Engineer: The target is protein D1-like from Ornithodoros turicata, possibly just one domain of it: MFYGVEIFYWSAVLAIVEGQGDDASALKAHGVIPDVISDAPAQTLAVKYSSTAVIMGSKLDLETTSTTPTIELQATDGMFTLVMVDPDAPSRNAPKMKHWRHWLVVNVPANGDIGAGDTITEYNGPSPPAGSGPHRYVFLLYAQSSPVDVDAFKISSNRGQFNLDTITKLQGVSQLKAVNFFIAERSGAQALTGTVGKFHFLPILASLLLCISSSGEA

The starting binder is a nanobody, numbered sequentially along its chain: EVQLLESGGGLVQPGGSLRLSCAASGRIFDLDLLAWFRQAPGKERELVSEIFFDTVTYYADSVKGRFTISRDNSKNTLYLQMNSLKPEDTAVYYCNAKDPNSPPGEQYWGQGTLVTVSS

In silico complex, binder last:
């Protein structure tokens, strides 16, 4: 046995043991194993919301996670399937709608450019029901053995009760390569401030525009 | 596109009961995250109760045990049964609905119905 080969082997073994130990502990401590996946993959998926990196098991606020994150891959070739799910819909105690599909992109290139992939389910940020407690938001990255045929890939537009076996049995998808997750929760006691979304004023504005148009004709 | 119309408000004596209804018009019930809010005079609007599909997820502490949220999908209607009413429950009550499959900021509000609890 050559000393140079022995040093390289030692370094590789040490890196594997250290990485897997920390990740597997967090996945088990939060129940992602076995609730979402059966075994820890070798890698943690690098996920970043603007300047905030997802640290496995950390709590992130709903505003930070409201827009699409980026990923960083350490791959040189191949394609990947990225999915984000919530196993805790409507709540962890009664997850009748698990898994809630938040994001699904196939044919993601090795450089990690999600925009170059094929989006099956557009990103929706966490919006857990008020008072439902903390929800886990789990990212899964699968390697593909061949391109996924988007025109042949059919799934419901309904995000609820999504079965992850739909992905793992998909032709062209092979193995889970990486995982990450964060926790988010909606406070049940907060007053309504700045949460005004689309209001029904659009029908009123449309009616006003119609009235203006009718007046113009007169 | 979706319009929500509350009804069932009115004047009631302390200890009385009311049942609020929120009827949806137009496209109905892709909106499976439903809630009641209320706004008392001079106060900010607050969440009273919320239901996700058929699962009640929230009651405000001030109403727990007295109010019951429910939905009837065959009638496209959300309800709030309010029992043992107190003067502090005086507010305009608003129906709120979201499609949980849509972006989280997309939501619909009713016009509100006034509940007055006084002797």
């Amino acid at each position: 046995m050559f000393y140079g080969v022995e040093i390289f082997y030692w370094s590789a073994v040490l890196a594997i043991v250290e990485g897997q130990g920390d990740d597997a502990s967090a996945l088990k401590a939060h129940g992602v194993i076995p609730d979402v996946i059966s075994d820890a993959p070798a890698q943690t998926l690098a996920v970043k919301y603007s300047s905030t990196a997802v640290i496995m098991g950390s709590k992130l606020d709903l505003e930070t996670t409201s827009t699409t994150p980026t990923i960083e891959l350490q791959a040189t070739d191949g394609m990947f399937t990225l999915v984000m799910v919530d196993p805790d819909a409507p709540s962890r105690n009664a997850p009748k709608m698990k898994h809630w599909r938040h994001w699904l992109v196939v044919n993601v290139p090795a450089n990690g450019d999600i925009g170059a992939g094929d989006t099956i389910t557009e990103y929706n940020g966490p919006s857990p029901p008020a008072g439902s407690g903390p929800h886990r938001y789990v990212f899964l990255l699968y390697a593909q053995s061949s391109p996924v045929d988007v025109d042949a890939f059919k799934i419901s537009s309904n995000r609820g009760q999504f079965n992850l076996d739909t992905i793992t049995k998909l032709q062209g998808v092979s193995q889970l390569k990486a995982v990450n997750f964060f926790i988010a929760e909606r406070s049940g006691a907060q007053a309504l401030t700045g949460t005004v979304g689309k209001f029904h004023f659009l029908p009123i504005l449309a009616s006003l525009l119609l009235c203006i148009s009718s007046s113009g004709e007169a | 596109e979706v319009q929500l119309l509350e009804s069932g408000g009115g004047l009631v004596q302390p200890g009385g009961s009311l049942r609020l209804s929120c009827a949806a018009s137009g496209r109905i019930f892709d909106l499976d995250l439903l809630a009641w809010f209320r706004q008392a005079p001079g106060k900010e609007r607050e969440l009273v109760s919320e239901i996700f599909f058929d699962t009640v997820t929230y009651y405000a502490d001030s109403v727990k045990g007295r109010f019951t949220i429910s939905r009837d999908n065959s009638k496209n209607t959300l309800y709030l049964q309010m029992n043992s009413l107190k003067p502090e429950d005086t507010a305009v009550y608003y129906c709120n609905a979201k499609d949980p499959n849509s972006p989280p900021g997309e939501q619909y509000w009713g016009q509100g119905t006034l509940v007055t609890v006084s002797s």

How does it sit?

Analyst: Every structure and binding effect here is a computational prediction, not a measurement. In CDR2, Phe52 rests on target Pro90, Trp100 and Pro129, and Phe53 on target Met97 and Trp100. Glu50, Thr57 and Tyr58 meet the target loop around Ala130. CDR3 also touches target Trp100 and hydrogen-bonds to target Asn124 and Arg159, while the framework contacts target Leu192.

Engineer: With that baseline, what about phenylalanine 53 to leucine, tyrosine 58 to glutamine and asparagine 101 to arginine?

Analyst: Predicted affinity falls sharply, and no reliable pose emerges. Two packing rings disappear, along with the amide that bonds to target Arg159's backbone. Any of these losses could matter.

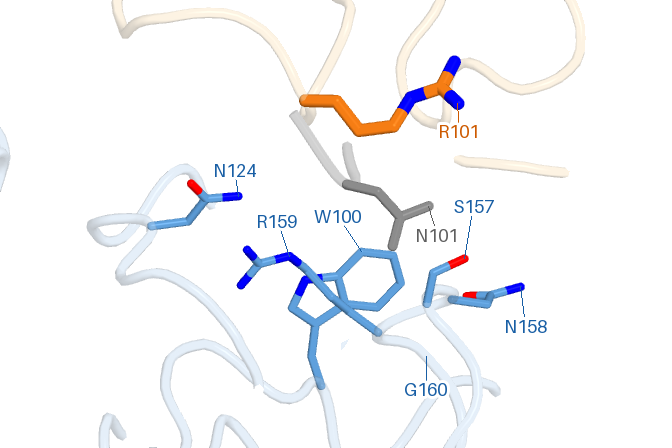
Asparagine 101 to arginine, overlaid on the baseline pose near target Trp100 and Arg159, with the old side chain gray, the new orange and target residues blue. These views use one predicted model apiece and draw its polar contacts as dashes; the description keeps to bonds found in a majority of the models.

Engineer: Glutamate 50 to aspartate, threonine 55 to valine and glycine 105 to valine?

Analyst: This round is predicted to be strongly deleterious. The pose is uncertain, but the shorter aspartate may fail to reach target Ala130's backbone, Glu50's hydrogen-bond partner.

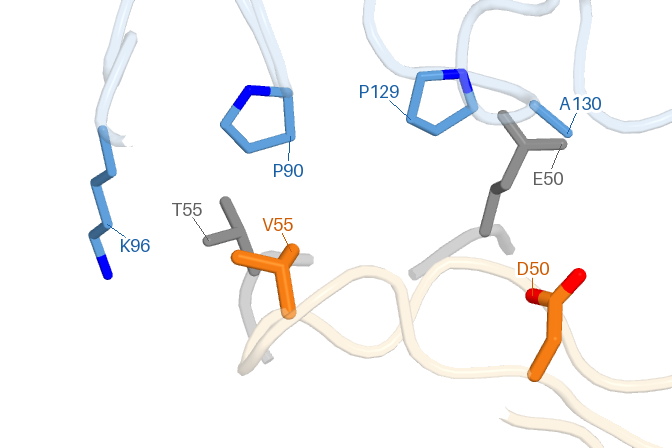
Threonine 55 to valine and glutamate 50 to aspartate, near target Pro90 and Ala130.

Engineer: Leucine 33 to asparagine, phenylalanine 52 to tryptophan and tyrosine 58 to threonine?

Analyst: Predicted affinity falls steeply, with no dependable pose. Tryptophan may crowd target Pro90 and Pro129, while threonine offers less surface to target Ala130 and Gly131.

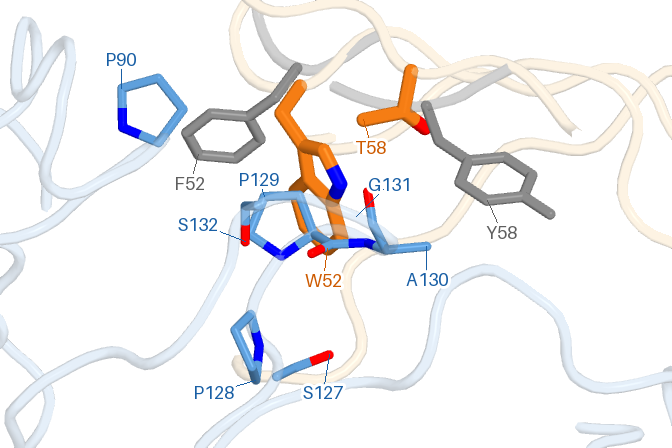
Phenylalanine 52 to tryptophan and tyrosine 58 to threonine, overlaid near target Pro90, Pro129 and Gly131.

Engineer: How about phenylalanine 52 to methionine, phenylalanine 53 to tryptophan and tyrosine 58 to valine?

Analyst: Together they are predicted to be highly deleterious, leaving the placement unresolved. All three replacements are hydrophobic, which suggests that shape also matters where these rings meet the target.

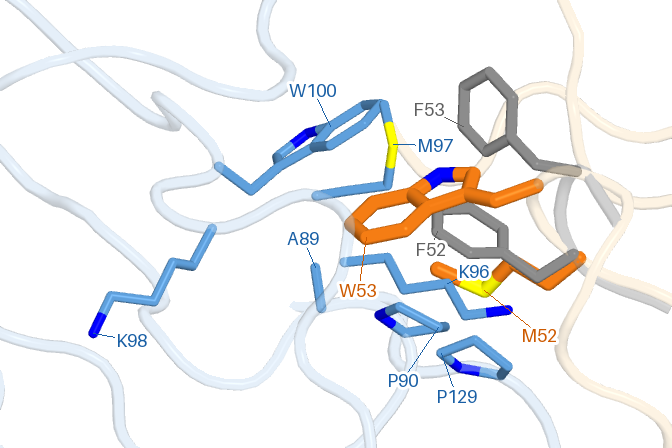
Phenylalanine 53 to tryptophan and phenylalanine 52 to methionine, overlaid near target Met97 and Trp100.

Engineer: Threonine 57 to tryptophan with glutamine 107 to tyrosine?

Analyst: Predicted affinity falls a long way, and the pose becomes unreliable. Thr57 sits against target Pro129 and Ser132 and bonds to target Ala130's backbone, a role a bulky indole may not fill. Gln107 has only glancing contacts to lose.

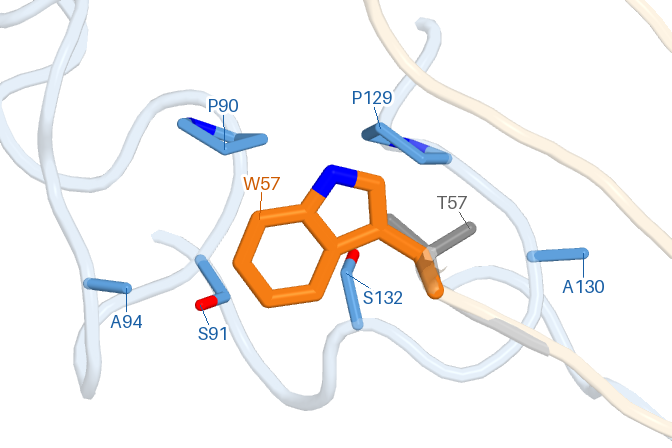
Threonine 57 to tryptophan, overlaid near target Pro129, Ala130 and Ser132.

Engineer: Phenylalanine 52 to leucine, phenylalanine 53 to tyrosine and asparagine 101 to serine?

Analyst: These substitutions are predicted to be severely deleterious. All three original residues touch target Trp100, so its covering may loosen, though there is no trustworthy pose to confirm that.

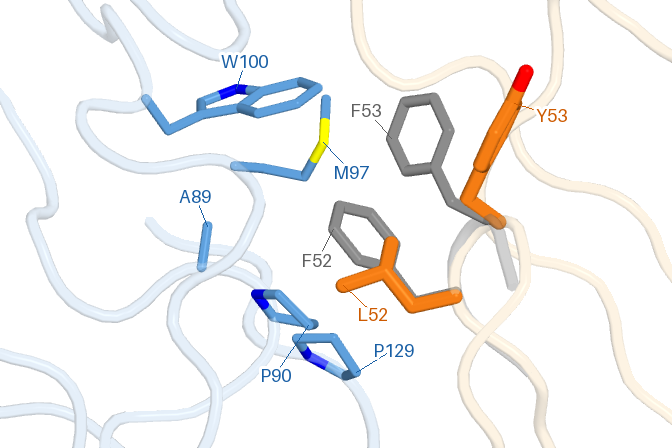
Phenylalanine 52 to leucine and phenylalanine 53 to tyrosine, overlaid near target Met97 and Trp100.

Engineer: What follows from tyrosine 58 to serine, serine 102 to glutamine and glycine 105 to tryptophan?

Analyst: A large fall in predicted affinity, without a settled pose. Tyr58 lies on target Ala130, Gly131 and Gly188, whose exposed backbone probably suits a flat ring better than a small serine.

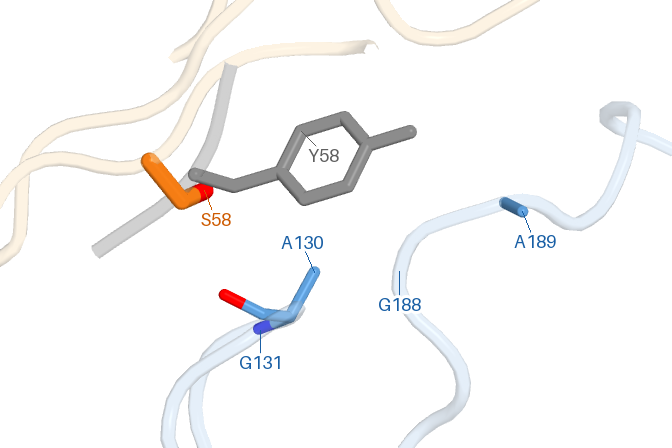
Tyrosine 58 to serine, overlaid near target Ala130, Gly131 and Gly188.

Engineer: Glutamate 50 to lysine, threonine 57 to serine and glycine 105 to leucine?

Analyst: Predicted affinity falls heavily, and the binder cannot be placed confidently. Lysine cannot accept a hydrogen bond from target Ala130 as glutamate can, and target Arg186 may repel it.

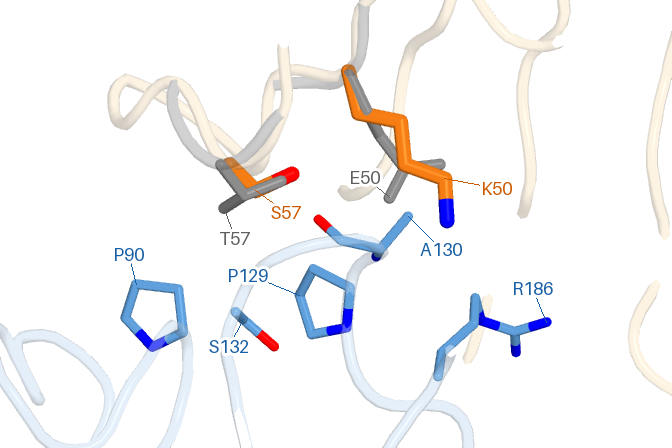
Threonine 57 to serine and glutamate 50 to lysine, overlaid near target Ala130 and Arg186.

Engineer: And glutamate 50 to lysine with leucine 33 to glutamine and tyrosine 108 to aspartate?

Analyst: That too is predicted to be strongly deleterious, with an uncertain pose. Leu33 only grazes target Pro129 and Tyr108 has no stable contact, so the charge reversal at 50 is a plausible but unproven cause.

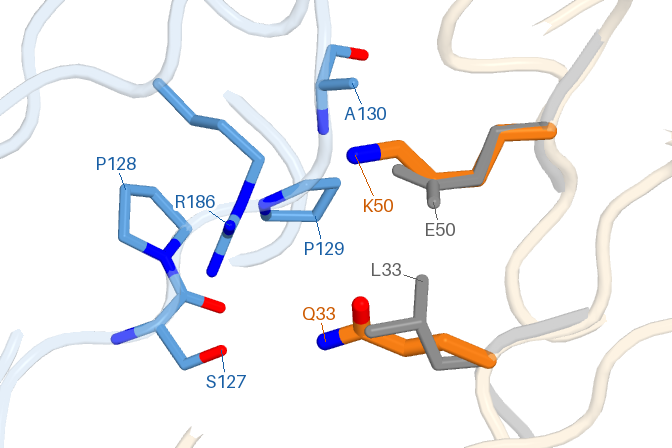
Glutamate 50 to lysine and leucine 33 to glutamine, overlaid near target Pro129 and Arg186.

Engineer: Phenylalanine 52 to valine, tyrosine 58 to serine and tyrosine 108 to phenylalanine?

Analyst: Predicted affinity falls far below the baseline. No firm pose remains, perhaps because shrinking both CDR2 rings strips packing from target Pro129 through Gly131.

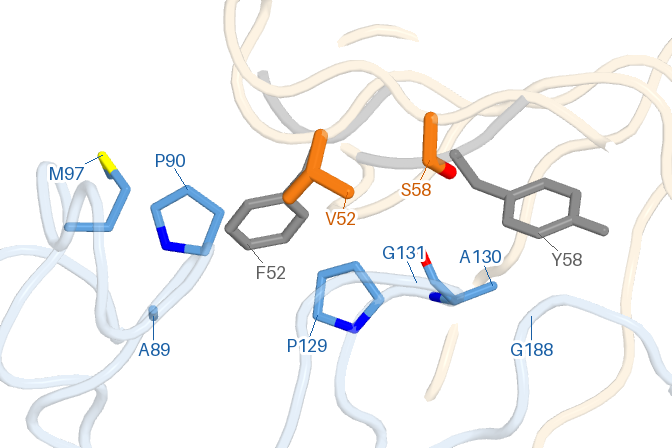
Phenylalanine 52 to valine and tyrosine 58 to serine, overlaid near target Pro90, Pro129 and Gly131.

Engineer: Glutamate 50 to proline and tyrosine 108 to leucine?

Analyst: The pair is predicted to be very deleterious and yields no reliable placement. Proline removes the carboxylate that bonds to target Ala130 and may distort the binder's backbone.

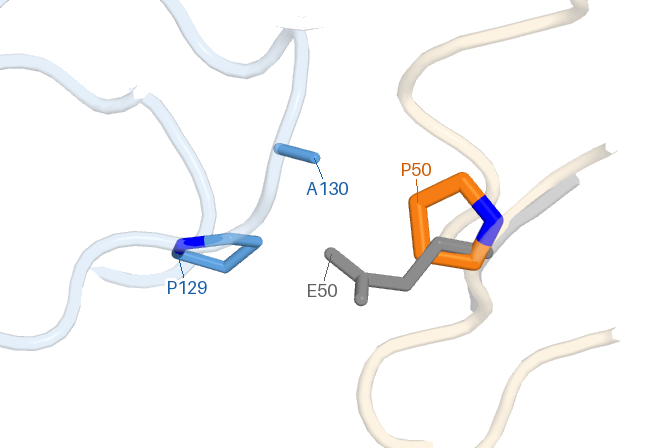
Glutamate 50 to proline, overlaid near target Pro129 and Ala130.

Engineer: Phenylalanine 52 to serine, threonine 55 to proline and glutamate 106 to aspartate?

Analyst: Predicted affinity falls sharply, leaving the pose in doubt. Phe52 and Thr55 both touch target Pro90; serine gives up hydrophobic surface, and proline may reshape CDR2.

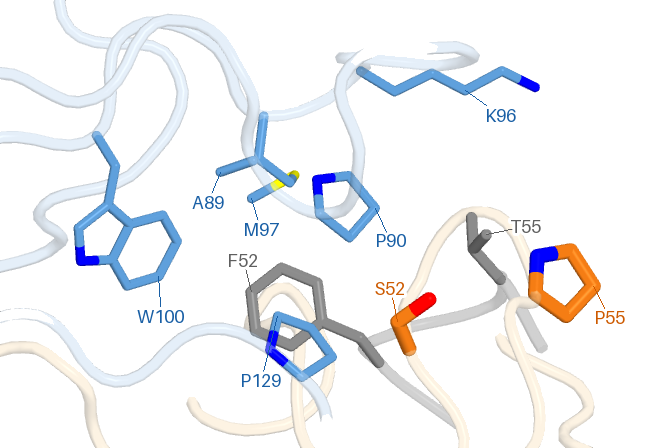
Phenylalanine 52 to serine and threonine 55 to proline, near target Pro90, Lys96 and Trp100.

Engineer: Phenylalanine 52 to valine, phenylalanine 53 to valine and threonine 57 to isoleucine?

Analyst: This set is predicted to be severely deleterious, with no convincing pose. Valines probably fall short of target Trp100, and isoleucine lacks a hydroxyl for target Ala130. The starting design remains the baseline.

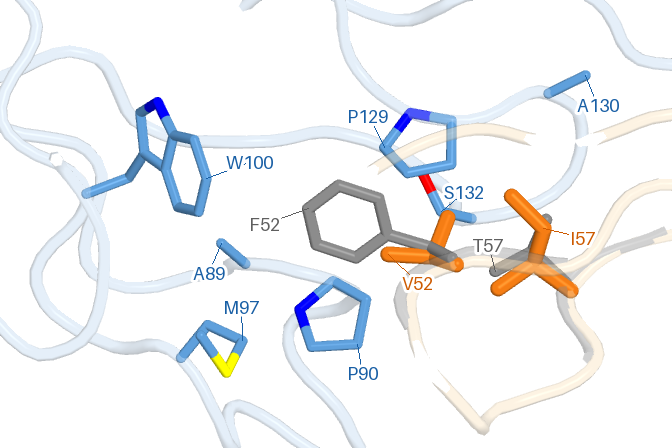
Phenylalanine 52 to valine and threonine 57 to isoleucine, overlaid near target Trp100, Pro129 and Ala130.

Engineer: Valine 56 to tyrosine, proline 100 to leucine and proline 104 to glycine?

Analyst: Predicted affinity rises, making this the baseline. Where Val56 has no stable contact, Tyr56 lies against target Pro90, Pro129 and Ser132 and hydrogen-bonds to the backbone of target Ala130, Gly131 and Ser132. A ring tipped with a hydroxyl seems suited to prolines beside exposed backbone. Leu100 keeps the contact with target Trp100, Gly104 gives up proline's packing, and both make backbone hydrogen bonds to target Asn124.

The pose also shifts. Thr57 loses target Pro129 and its bond to target Ala130, Thr55 moves from target Pro90 to Lys96, Asp32 meets target Trp100, and Pro103 meets target Glu122. No single substitution can take the credit.

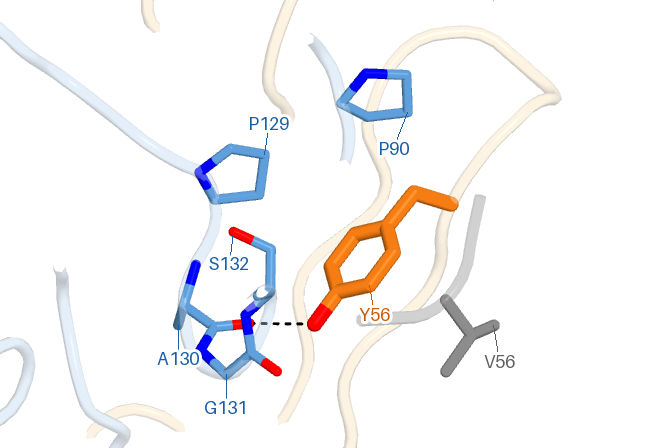
Valine 56 to tyrosine, near target Pro90 and Pro129 through Ser132.

Engineer: From there, phenylalanine 52 to glycine, phenylalanine 53 to arginine and glycine 104 to glutamate?

Analyst: The round is predicted to be strongly deleterious, so the baseline stands. The pose is unresolved, plausibly because a gap and a charge replace the rings covering target Met97 and Trp100. Glutamate may also disturb the backbone bond to target Asn124.

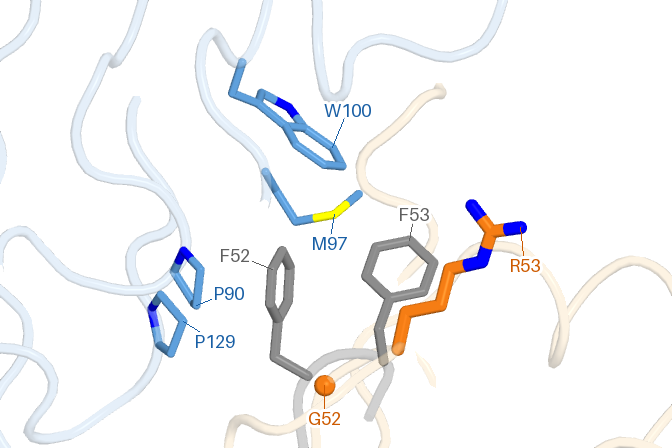
Phenylalanine 52 to glycine and phenylalanine 53 to arginine, overlaid near target Met97 and Trp100.

Engineer: Leucine 33 to methionine and glycine 105 to alanine?

Analyst: They are predicted to be beneficial, and both carry forward. Met33 settles against target Pro129, which leucine only brushes, perhaps because an unbranched chain reaches farther. Ala105, like glycine, scarcely meets target Asn124. The binder shifts, and Tyr58 gains a hydrogen bond to target Gly188's backbone. Either substitution could contribute.

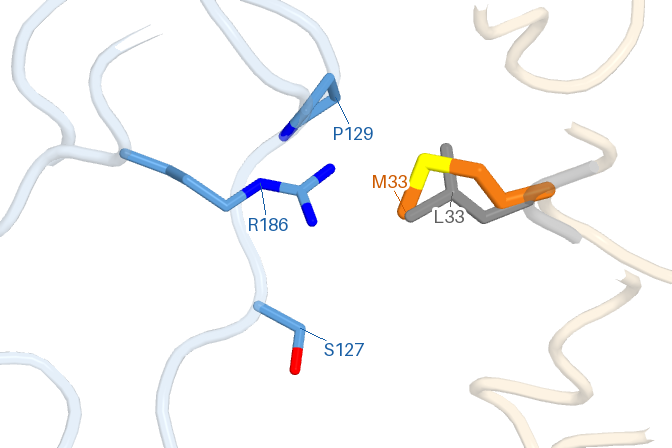
Leucine 33 to methionine, near target Ser127, Pro129 and Arg186.

Engineer: Aspartate 32 to asparagine, leucine 34 to methionine and threonine 55 to valine?

Analyst: Predicted affinity rises over that baseline, and all three are kept. Val55 retains target Lys96 and adds target Pro90, whose ring may prefer a methyl to a hydroxyl. Asn32 loses the contact with target Trp100 and position 34 has no stable contact either way, so their contacts explain no gain. As the pose adjusts, Asn101 hydrogen-bonds to target Asn158. Val55 also appears in the deleterious second round, so the accompanying residues seem to matter.

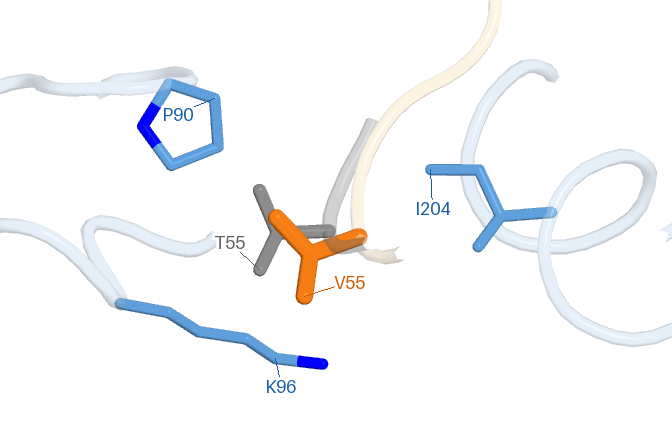
Threonine 55 to valine, with the old binder overlaid on the new pose, near target Pro90 and Lys96.

Engineer: Which design is best overall?

Analyst: That last one, combining rounds fourteen, sixteen and seventeen. Its interface is confidently modelled, and its predicted affinity is far above the start: EVQLLESGGGLVQPGGSLRLSCAASGRIFDLNMMAWFRQAPGKERELVSEIFFDVYTYYADSVKGRFTISRDNSKNTLYLQMNSLKPEDTAVYYCNAKDLNSPGAEQYWGQGTLVTVSS

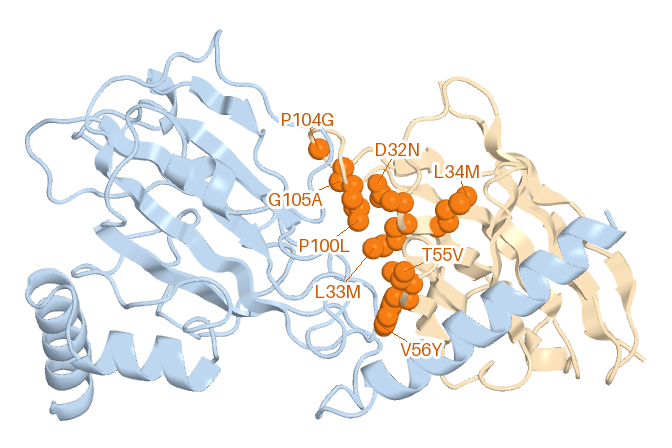
The whole final complex, target pale blue and binder pale orange, with side chains that differ from the start as orange spheres.

Engineer: So what does this target want from a binder?

Analyst: The predictions favor phenylalanines at 52 and 53 over the hydrophobic patch of target Pro90, Met97, Trp100 and Pro129, flanked by nonpolar Met33 and Val55. They favor tyrosines at 56 and 58, which both pack and bond to target backbone, and glutamate at 50, which finally pairs its bond to target Ala130 with a salt bridge to target Arg186. In CDR3, they favor hydrophobic Leu100 on target Trp100, Asn101's amide beside target Asn158 and Arg159, and a backbone that reaches target Asn124 from positions 100, 102 and 104.

They disfavor combinations that replace the rings at 52, 53 or 58, shorten, remove or reverse the acid at 50, or add bulk at 57. Since every round changes several residues, each positional preference remains an inference.